# Fitting an antibody to an ATP-cone domain

A tyrosine near the end of the target's chain sits just past a helix, where the antibody's heavy-chain CDR3 loop meets its ring. The target is a bacterial ATP-cone domain-containing protein, and the binder is an antibody Fv.

Target sequence: MRKMEKKMVVKRDGTNEEFDRNKVFNSIVGATGTPEEAEKITSGIESWVNNSMEPIKTLDIRSRVAAALKGTNPTAAQLYETYEKPA

Starting antibody: VH: EVQLVESGGGVVQPGGSLRLSCAASGFTFSKYHMHWVRQAPGKGLEWVSVIIGGIGITYYADSVKGRFSISRDDSKNSLYLQMNSLRTEDTALYYCAKSDYYYDDDGFFFPGGMDVWGQGTTVTVSS VL: QSVLTQPPSASGTPGQRVTISCSGSSSYLRYLLINWYQQLPGTAPKLLIYSNNKRASGVPDRFSGSKSGTSASLAISGLQSEDEADYYCAAVYRNGAWVFGGGTKLTVL

Here is the predicted structure of the unmutated complex.
Amino acid sequence: MRKMEKKMVVKRDGTNEEFDRNKVFNSIVGATGTPEEAEKITSGIESWVNNSMEPIKTLDIRSRVAAALKGTNPTAAQLYETYEKPA
Amino acid sequence: EVQLVESGGGVVQPGGSLRLSCAASGFTFSKYHMHWVRQAPGKGLEWVSVIIGGIGITYYADSVKGRFSISRDDSKNSLYLQMNSLRTEDTALYYCAKSDYYYDDDGFFFPGGMDVWGQGTTVTVSS
Amino acid sequence: QSVLTQPPSASGTPGQRVTISCSGSSSYLRYLLINWYQQLPGTAPKLLIYSNNKRASGVPDRFSGSKSGTSASLAISGLQSEDEADYYCAAVYRNGAWVFGGGTKLTVL
């Protein structure tokens, strides 16, 4: 099994940062998700990012997290989608 | 200057009702999550309820679910706790608190802590 | 229902470093964001630490938080008599619910 490269994500301002699965996990719990939902969704996001040939946009990660939550925790999905970072 | 002031505490019989209020000032009330946290005499802190800023969704501790109702009136910068079917174990000092939050640079929302607390209002449930 | 467990008491002498632990029954504790609160006698709680290790505004740097695996710690260096208080850890755990640890009474000898 080959070693995983450090994967980069593209932030809102166009700069890059290293993908951090714990940020995704913590944000789901913070949006009133459960730890079980957070682990399941984060694992899926991590796989997607690691298999991508190009850096994934953080906004696309947010969209995918929200979509994954809609089926099981629509309240958390709504909070996750509604919240905006101030300029 | 950020300030929370609770009111509406008192003495009530088991089975009775009471409505607590919390007046907020010094911050944009509607954007923040607001909490009730209680502390029975000589005991630790027990989280009671939250109402989520923006969307107004509510969550409750199992011990109060079905009996307590949290609400807010953003036009009055006020938080409320309607307490019904009160029990002696609900006797406590009730605090309101605001939870702060932060973003990271990639736009993910994280809860901060309960960064502002009121001084509390006392509820005594006894016969 | 204590998801977060703290020792009921801790003690130290002025100038010492003391630590207060917060541990959980769930493997997910390694991923939770832990807060720490100080409650001086007769006062409302005060936020000291959020997000495991970030100090709240106005909190002296002799208060620090850390988390390793399934255990979180509050450290107080340069212990002062004014630090005699109850200390609580807390987190958002599931379904929007917050949980507090049982609290630790710190005595400064």

Every structure and outcome here is a computational prediction, and none comes from an assay. HC and LC mark the antibody's heavy and light chains, each numbered sequentially, and residues without a chain label belong to the target. Each variant is built on, and compared with, the baseline: the best design so far.

1. Problem: HC Phe108 in CDR3 packs against the target's Ser27, Ile61, Arg62 and Tyr80, and HC Phe110 against Lys23, Asn26 and Ser27. Do HC Phe108→Arg and HC Phe110→Ile disrupt association? Solution: Yes, predicted association is disrupted. The variant has no reliable pose to inspect. Losing both rings and adding a positive charge near Arg62 could be responsible, but the swaps cannot be judged separately.

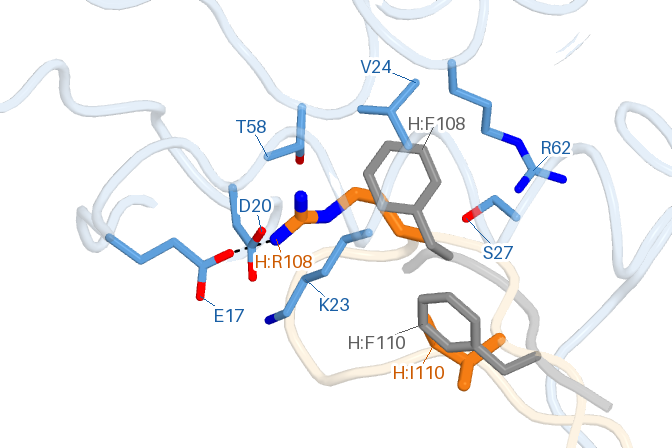
HC Phe108→Arg and HC Phe110→Ile near Lys23, Ser27 and Arg62, with old side chains gray, new ones orange and target residues blue. These views use one predicted model apiece and draw its polar contacts as dashes; the text counts only contacts that most of the models share.

2. Problem: HC Asp106 rests on Thr58, close to the like charge of Glu17, while HC Phe108 lies between target helices. How do HC Asp106→Tyr and HC Phe108→Asp affect the thermodynamic favourability of binding? Solution: It is predicted to go down. Again the placement is uncertain. Both variants so far trade HC Phe108 for a charged residue, which hints that this spot prefers a hydrophobic ring, though neither isolates it.

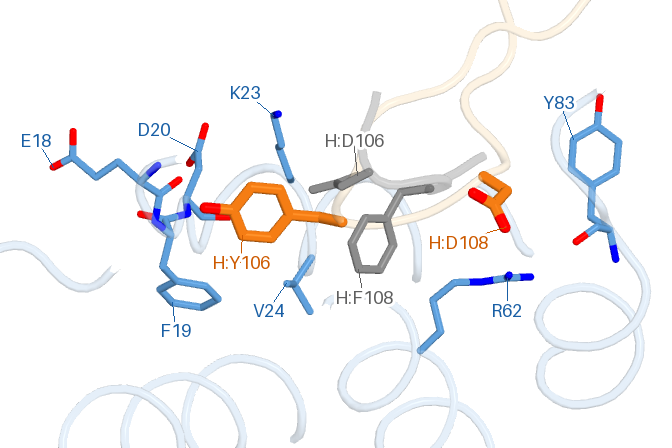
HC Asp106→Tyr and HC Phe108→Asp, laid onto the baseline's pose, with Lys23, Val24 and Arg62.

3. Problem: LC Asn95 in CDR3 only grazes Thr32, Gly33 and Thr34. Does LC Asn95→Gly outperform the baseline? Solution: No, they are predicted to perform alike. Glycine skims the same loop, and the LC Tyr31 backbone gains a hydrogen bond to Asn26. The asparagine side chain seems to contribute little here.

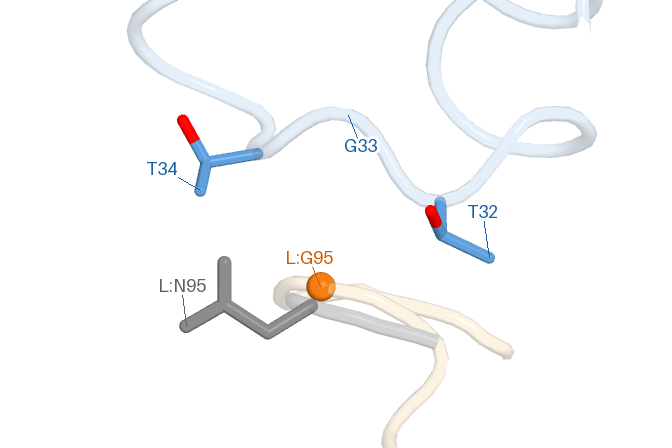
LC Asn95→Gly beside Thr32, Gly33 and Thr34.

4. Problem: HC Tyr103 packs on Tyr83, and LC Arg94 leans on Pro35 while forming a salt bridge with Glu36. Do HC Tyr103→Phe and LC Arg94→Glu make a stronger binder? Solution: No, it is expected to bind about as well. The phenylalanine keeps Tyr83 and reaches Glu84 and Pro86, while the glutamate loses the bridge and merely brushes Gly33 and Pro35. Either the effects cancel or both are small.

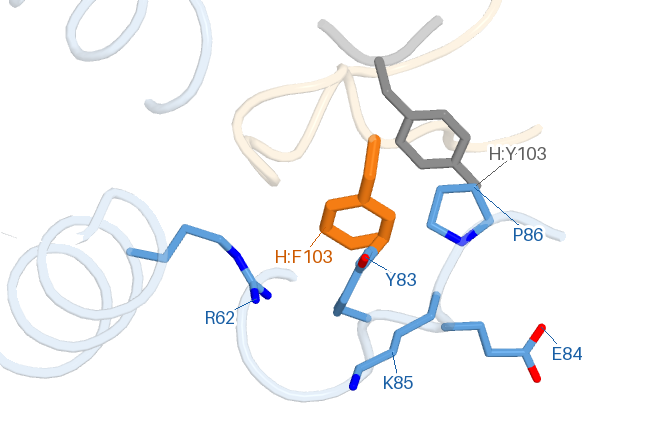
HC Tyr103→Phe with Tyr83, Glu84, Lys85 and Pro86.

5. Problem: HC Asp104 forms a salt bridge with Lys23, and HC Phe109 covers Gly30 and Tyr83. If the baseline acquires HC Asp104→Gly and HC Phe109→Leu, which way does binding move? Solution: Probably nowhere; the prediction stays flat. Glycine makes no lasting contact, but leucine keeps Tyr83 and hydrogen-bonds to Ser27 through its backbone. HC Tyr101 picks up Gly30, which may offset the losses.

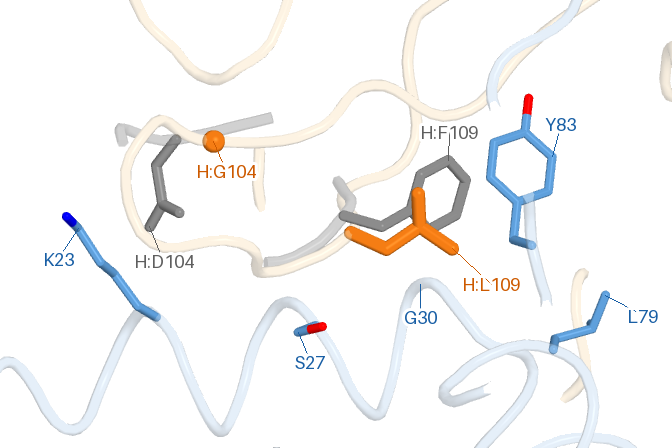
HC Asp104→Gly and HC Phe109→Leu with Lys23, Ser27, Gly30 and Tyr83.

6. Problem: LC Leu33 in CDR1 packs against Asn26. Does LC Leu33→Val disrupt association? Solution: No, modelled association is unaffected. The shorter valine has no steady hold on the target, suggesting that this contact between a greasy side chain and a polar one is worth little.

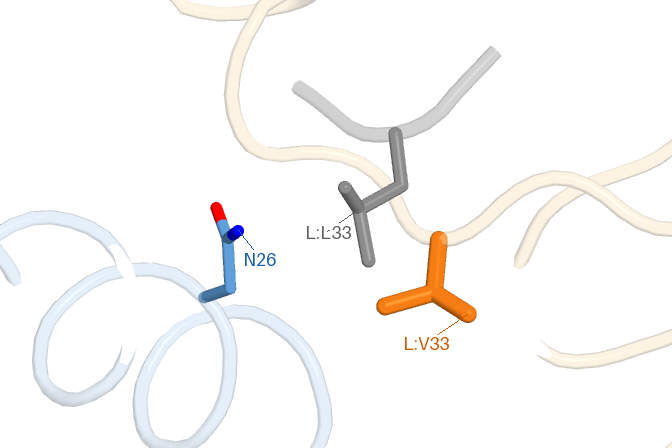
LC Leu33→Val next to Asn26.

7. Problem: HC Ile52 in CDR2 just brushes Thr32, and LC Arg94 contacts Pro35 and Glu36. What do HC Ile52→Val and LC Arg94→Asp do to the favourability of binding? Solution: It is unaffected in the prediction. Valine packs on Leu79, and aspartate keeps Pro35 without the salt bridge. A second tolerated charge reversal suggests the bridge is dispensable, perhaps because water competes for both charges.

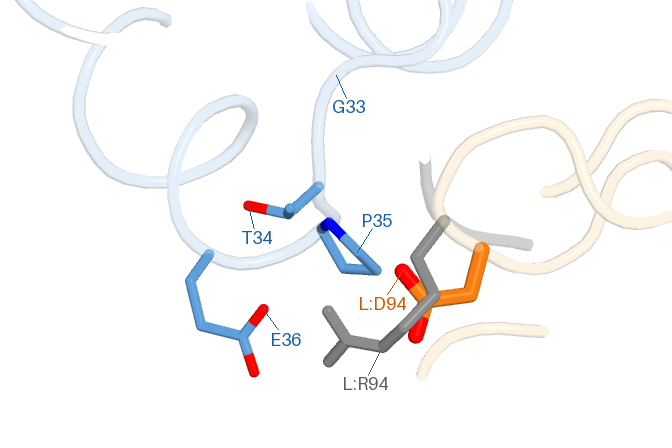
LC Arg94→Asp with Pro35 and Glu36.

8. Problem: LC Tyr31 lies against Asn22 and Phe25. Does LC Tyr31→Trp outperform the baseline? Solution: No, their computed binding is alike. Tryptophan keeps both contacts and adds a backbone hydrogen bond to Asn26. Either ring appears to cover this helix face adequately.

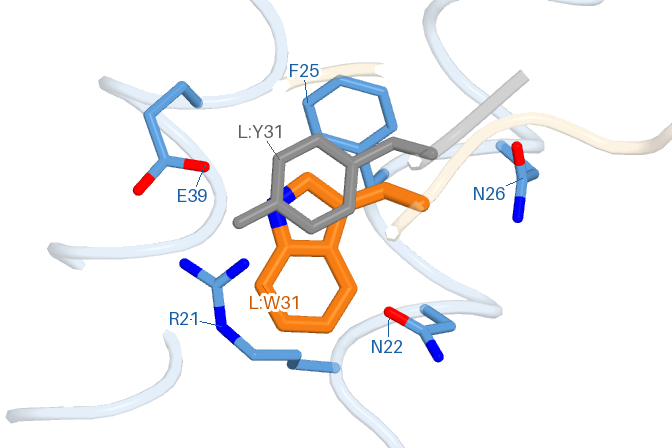
LC Tyr31→Trp with Asn22, Phe25 and Asn26.

9. Problem: HC Gly54 in CDR2 has no stable target contact, and HC Tyr103 packs on Tyr83. Do HC Gly54→Leu and HC Tyr103→Phe make a stronger binder? Solution: Yes, a stronger one is predicted, and it becomes the baseline. Leucine covers Thr82 and Tyr83, while phenylalanine spans Tyr83, Glu84 and Lys85. HC His33 and the HC Gly53 backbone also engage Tyr83. Enclosing that ring plausibly helps, though neither swap is tested alone.

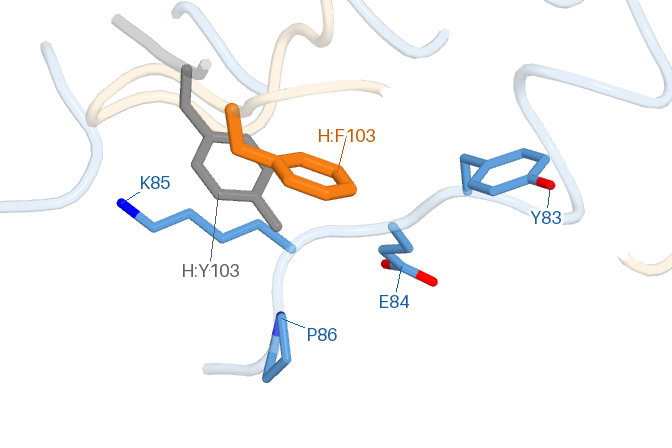
HC Tyr103→Phe with Tyr83, Glu84 and Lys85.

10. Problem: HC Tyr101 packs on Tyr83, and LC Tyr31 touches Asn22 and Phe25, with a backbone hydrogen bond to Asn26. With HC Tyr101→Lys and LC Tyr31→Glu, which way would binding move? Solution: Sharply downward, the prediction says. No trustworthy pose emerges. Each swap replaces a ring facing a target aromatic with a charge, which probably sacrifices packing and is costly to bury, but the blame cannot be divided.

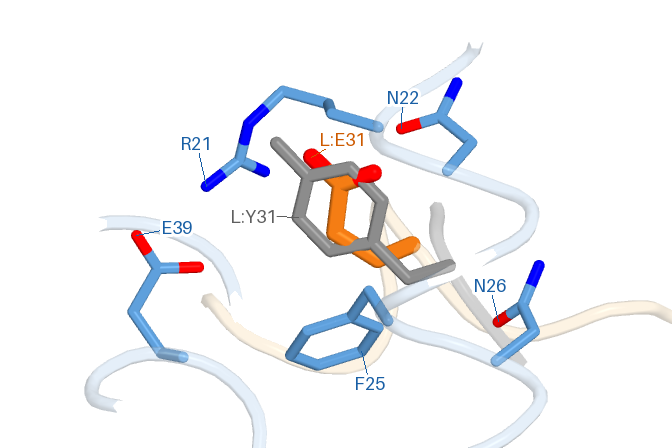
LC Tyr31→Glu with Asn22, Phe25 and Asn26.

11. Problem: HC Ile57 in CDR2 rests on Thr75. Does HC Ile57→Pro disrupt association? Solution: Yes, predicted association weakens. Proline still touches Thr75, but HC His33 and HC Gly53 lose their Tyr83 contacts, and HC Tyr59 loses its hydrogen bond to Thr32. Its constrained backbone may reshape the loop, at a cost that new contacts elsewhere do not repay.

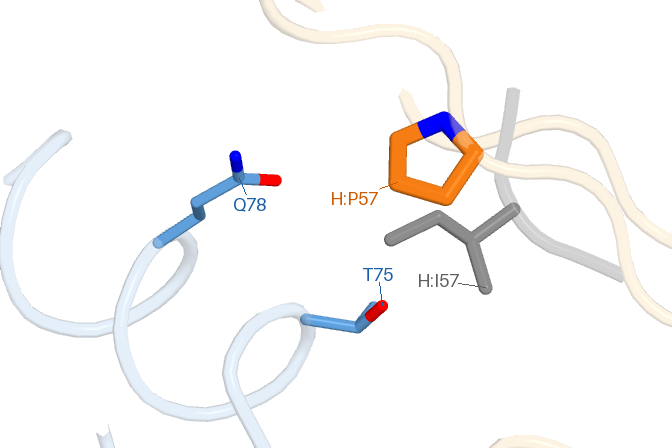
HC Ile57→Pro with Thr75 and Gln78.

12. Problem: HC Gly56 makes no steady target contact, and HC Gly107 hydrogen-bonds to Arg62 through its backbone. How do HC Gly56→Pro and HC Gly107→Ala affect the favourability of binding? Solution: It goes up in the prediction, and both swaps carry forward. Alanine keeps the bond and adds packing on Thr58. Proline stays clear of the target, while neighbouring HC Ile57 gains Leu79. Some other contacts are lost, but replacing two flexible glycines may steady the loops.

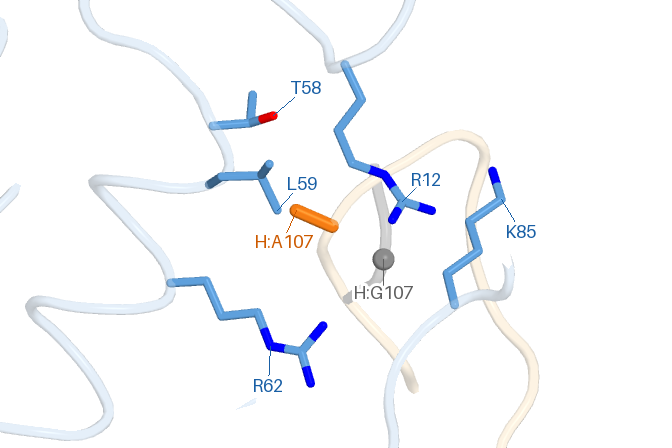
HC Gly107→Ala with Thr58 and Arg62.

13. Problem: LC Val92 in CDR3 lightly touches Val29. Does LC Val92→Pro outperform the baseline? Solution: Yes, it is predicted to, and it becomes the new baseline. Proline's touch on Val29 is just as light, and contacts elsewhere are both gained and lost, so they do not explain the improvement. A stiffer loop is one possibility.

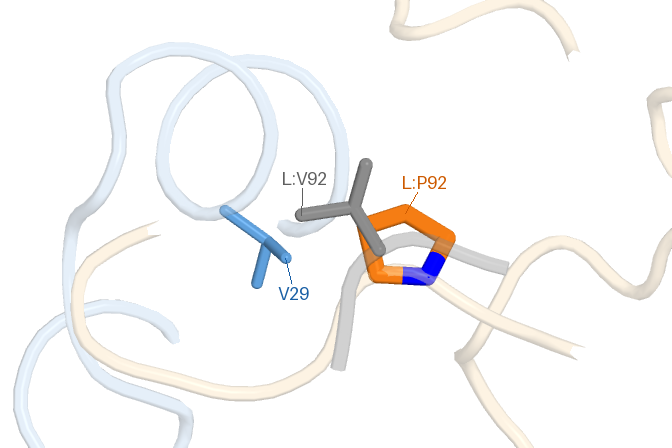
LC Val92→Pro beside Val29.

14. Problem: HC Asp106 now packs on Lys11 and Thr58 and hydrogen-bonds with Arg12 and Thr58, still close to Glu17. Is HC Asp106→Asn a stronger binder? Solution: No, it is predicted to be weaker. Asparagine keeps the packing and hydrogen-bonds to Glu17, but the bonds to Arg12 and Thr58 disappear. That network apparently matters more than relieving the nearby charge repulsion.

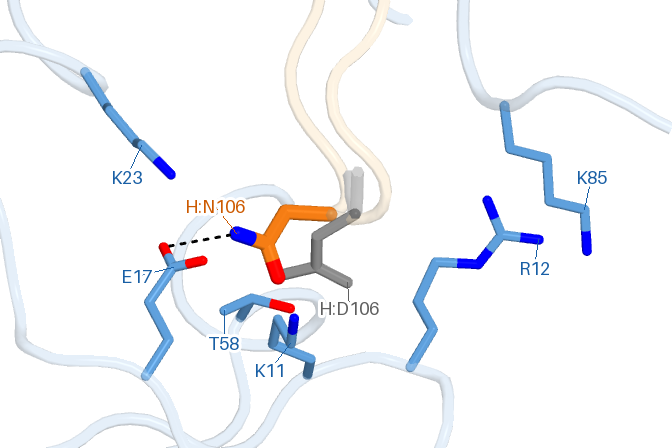
HC Asp106→Asn with Lys11, Arg12, Glu17 and Thr58.

15. Problem: The HC Gly53 backbone hydrogen-bonds to Tyr83, and LC Gly96 grazes Thr32. If the baseline acquires HC Gly53→Met and LC Gly96→Leu, which way does binding move? Solution: Upward, by prediction, and both swaps are kept. Methionine packs on Leu79 and Tyr83, and leucine on Gly30 and Thr32, although HC Leu54 loses Thr82 and Tyr83. Together, the new hydrophobic side chains probably fill space the glycines leave empty.

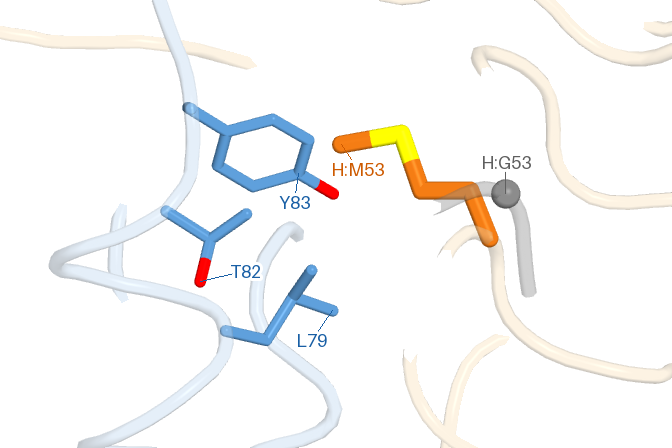
HC Gly53→Met with Leu79, Thr82 and Tyr83.

That variant is the best overall, with a confidently modelled interface and far better predicted binding than the start. It carries HC Gly53→Met, HC Gly54→Leu, HC Gly56→Pro, HC Tyr103→Phe, HC Gly107→Ala, LC Val92→Pro and LC Gly96→Leu.

Final antibody: VH: EVQLVESGGGVVQPGGSLRLSCAASGFTFSKYHMHWVRQAPGKGLEWVSVIIMLIPITYYADSVKGRFSISRDDSKNSLYLQMNSLRTEDTALYYCAKSDYYFDDDAFFFPGGMDVWGQGTTVTVSS VL: QSVLTQPPSASGTPGQRVTISCSGSSSYLRYLLINWYQQLPGTAPKLLIYSNNKRASGVPDRFSGSKSGTSASLAISGLQSEDEADYYCAAPYRNLAWVFGGGTKLTVL

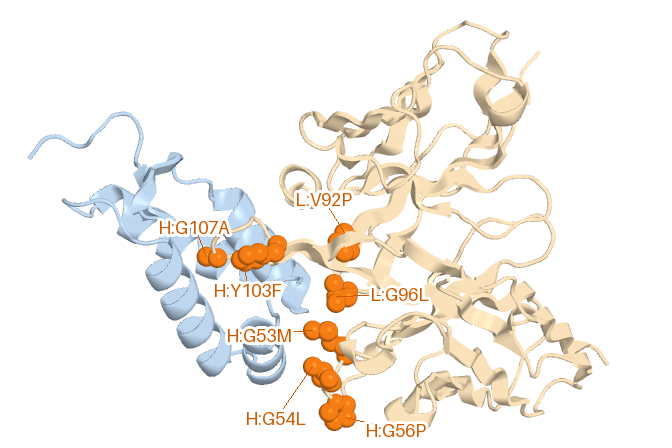
The final complex, with the target pale blue, the binder pale orange and side chains that differ from the start as orange spheres.

What does this target want? The predictions favor hydrophobic and aromatic cover around its Leu79 and Tyr83, supplied by HC His33, HC Met53, HC Tyr101 and HC Phe109. They favor keeping the rings of HC Phe108 and HC Phe110 against the helix bearing Lys23 and Ser27, and an aromatic such as LC Tyr31 against Phe25. The best-supported polar requirement is HC Asp106, bonded to Arg12 and Thr58. The salt bridges to Lys23 and Glu36 look more negotiable.

The predictions also favor giving several loop glycines a nonpolar side chain, although those gains all come from paired swaps. Proline depends on position: LC Pro92 helps alone, HC Pro56 belongs to an improved pair, and HC Pro57 hurts. Besides that last proline, the changes to avoid are neutralizing HC Asp106 and putting charges in place of the interface rings, since every variant that does either is predicted to bind worse.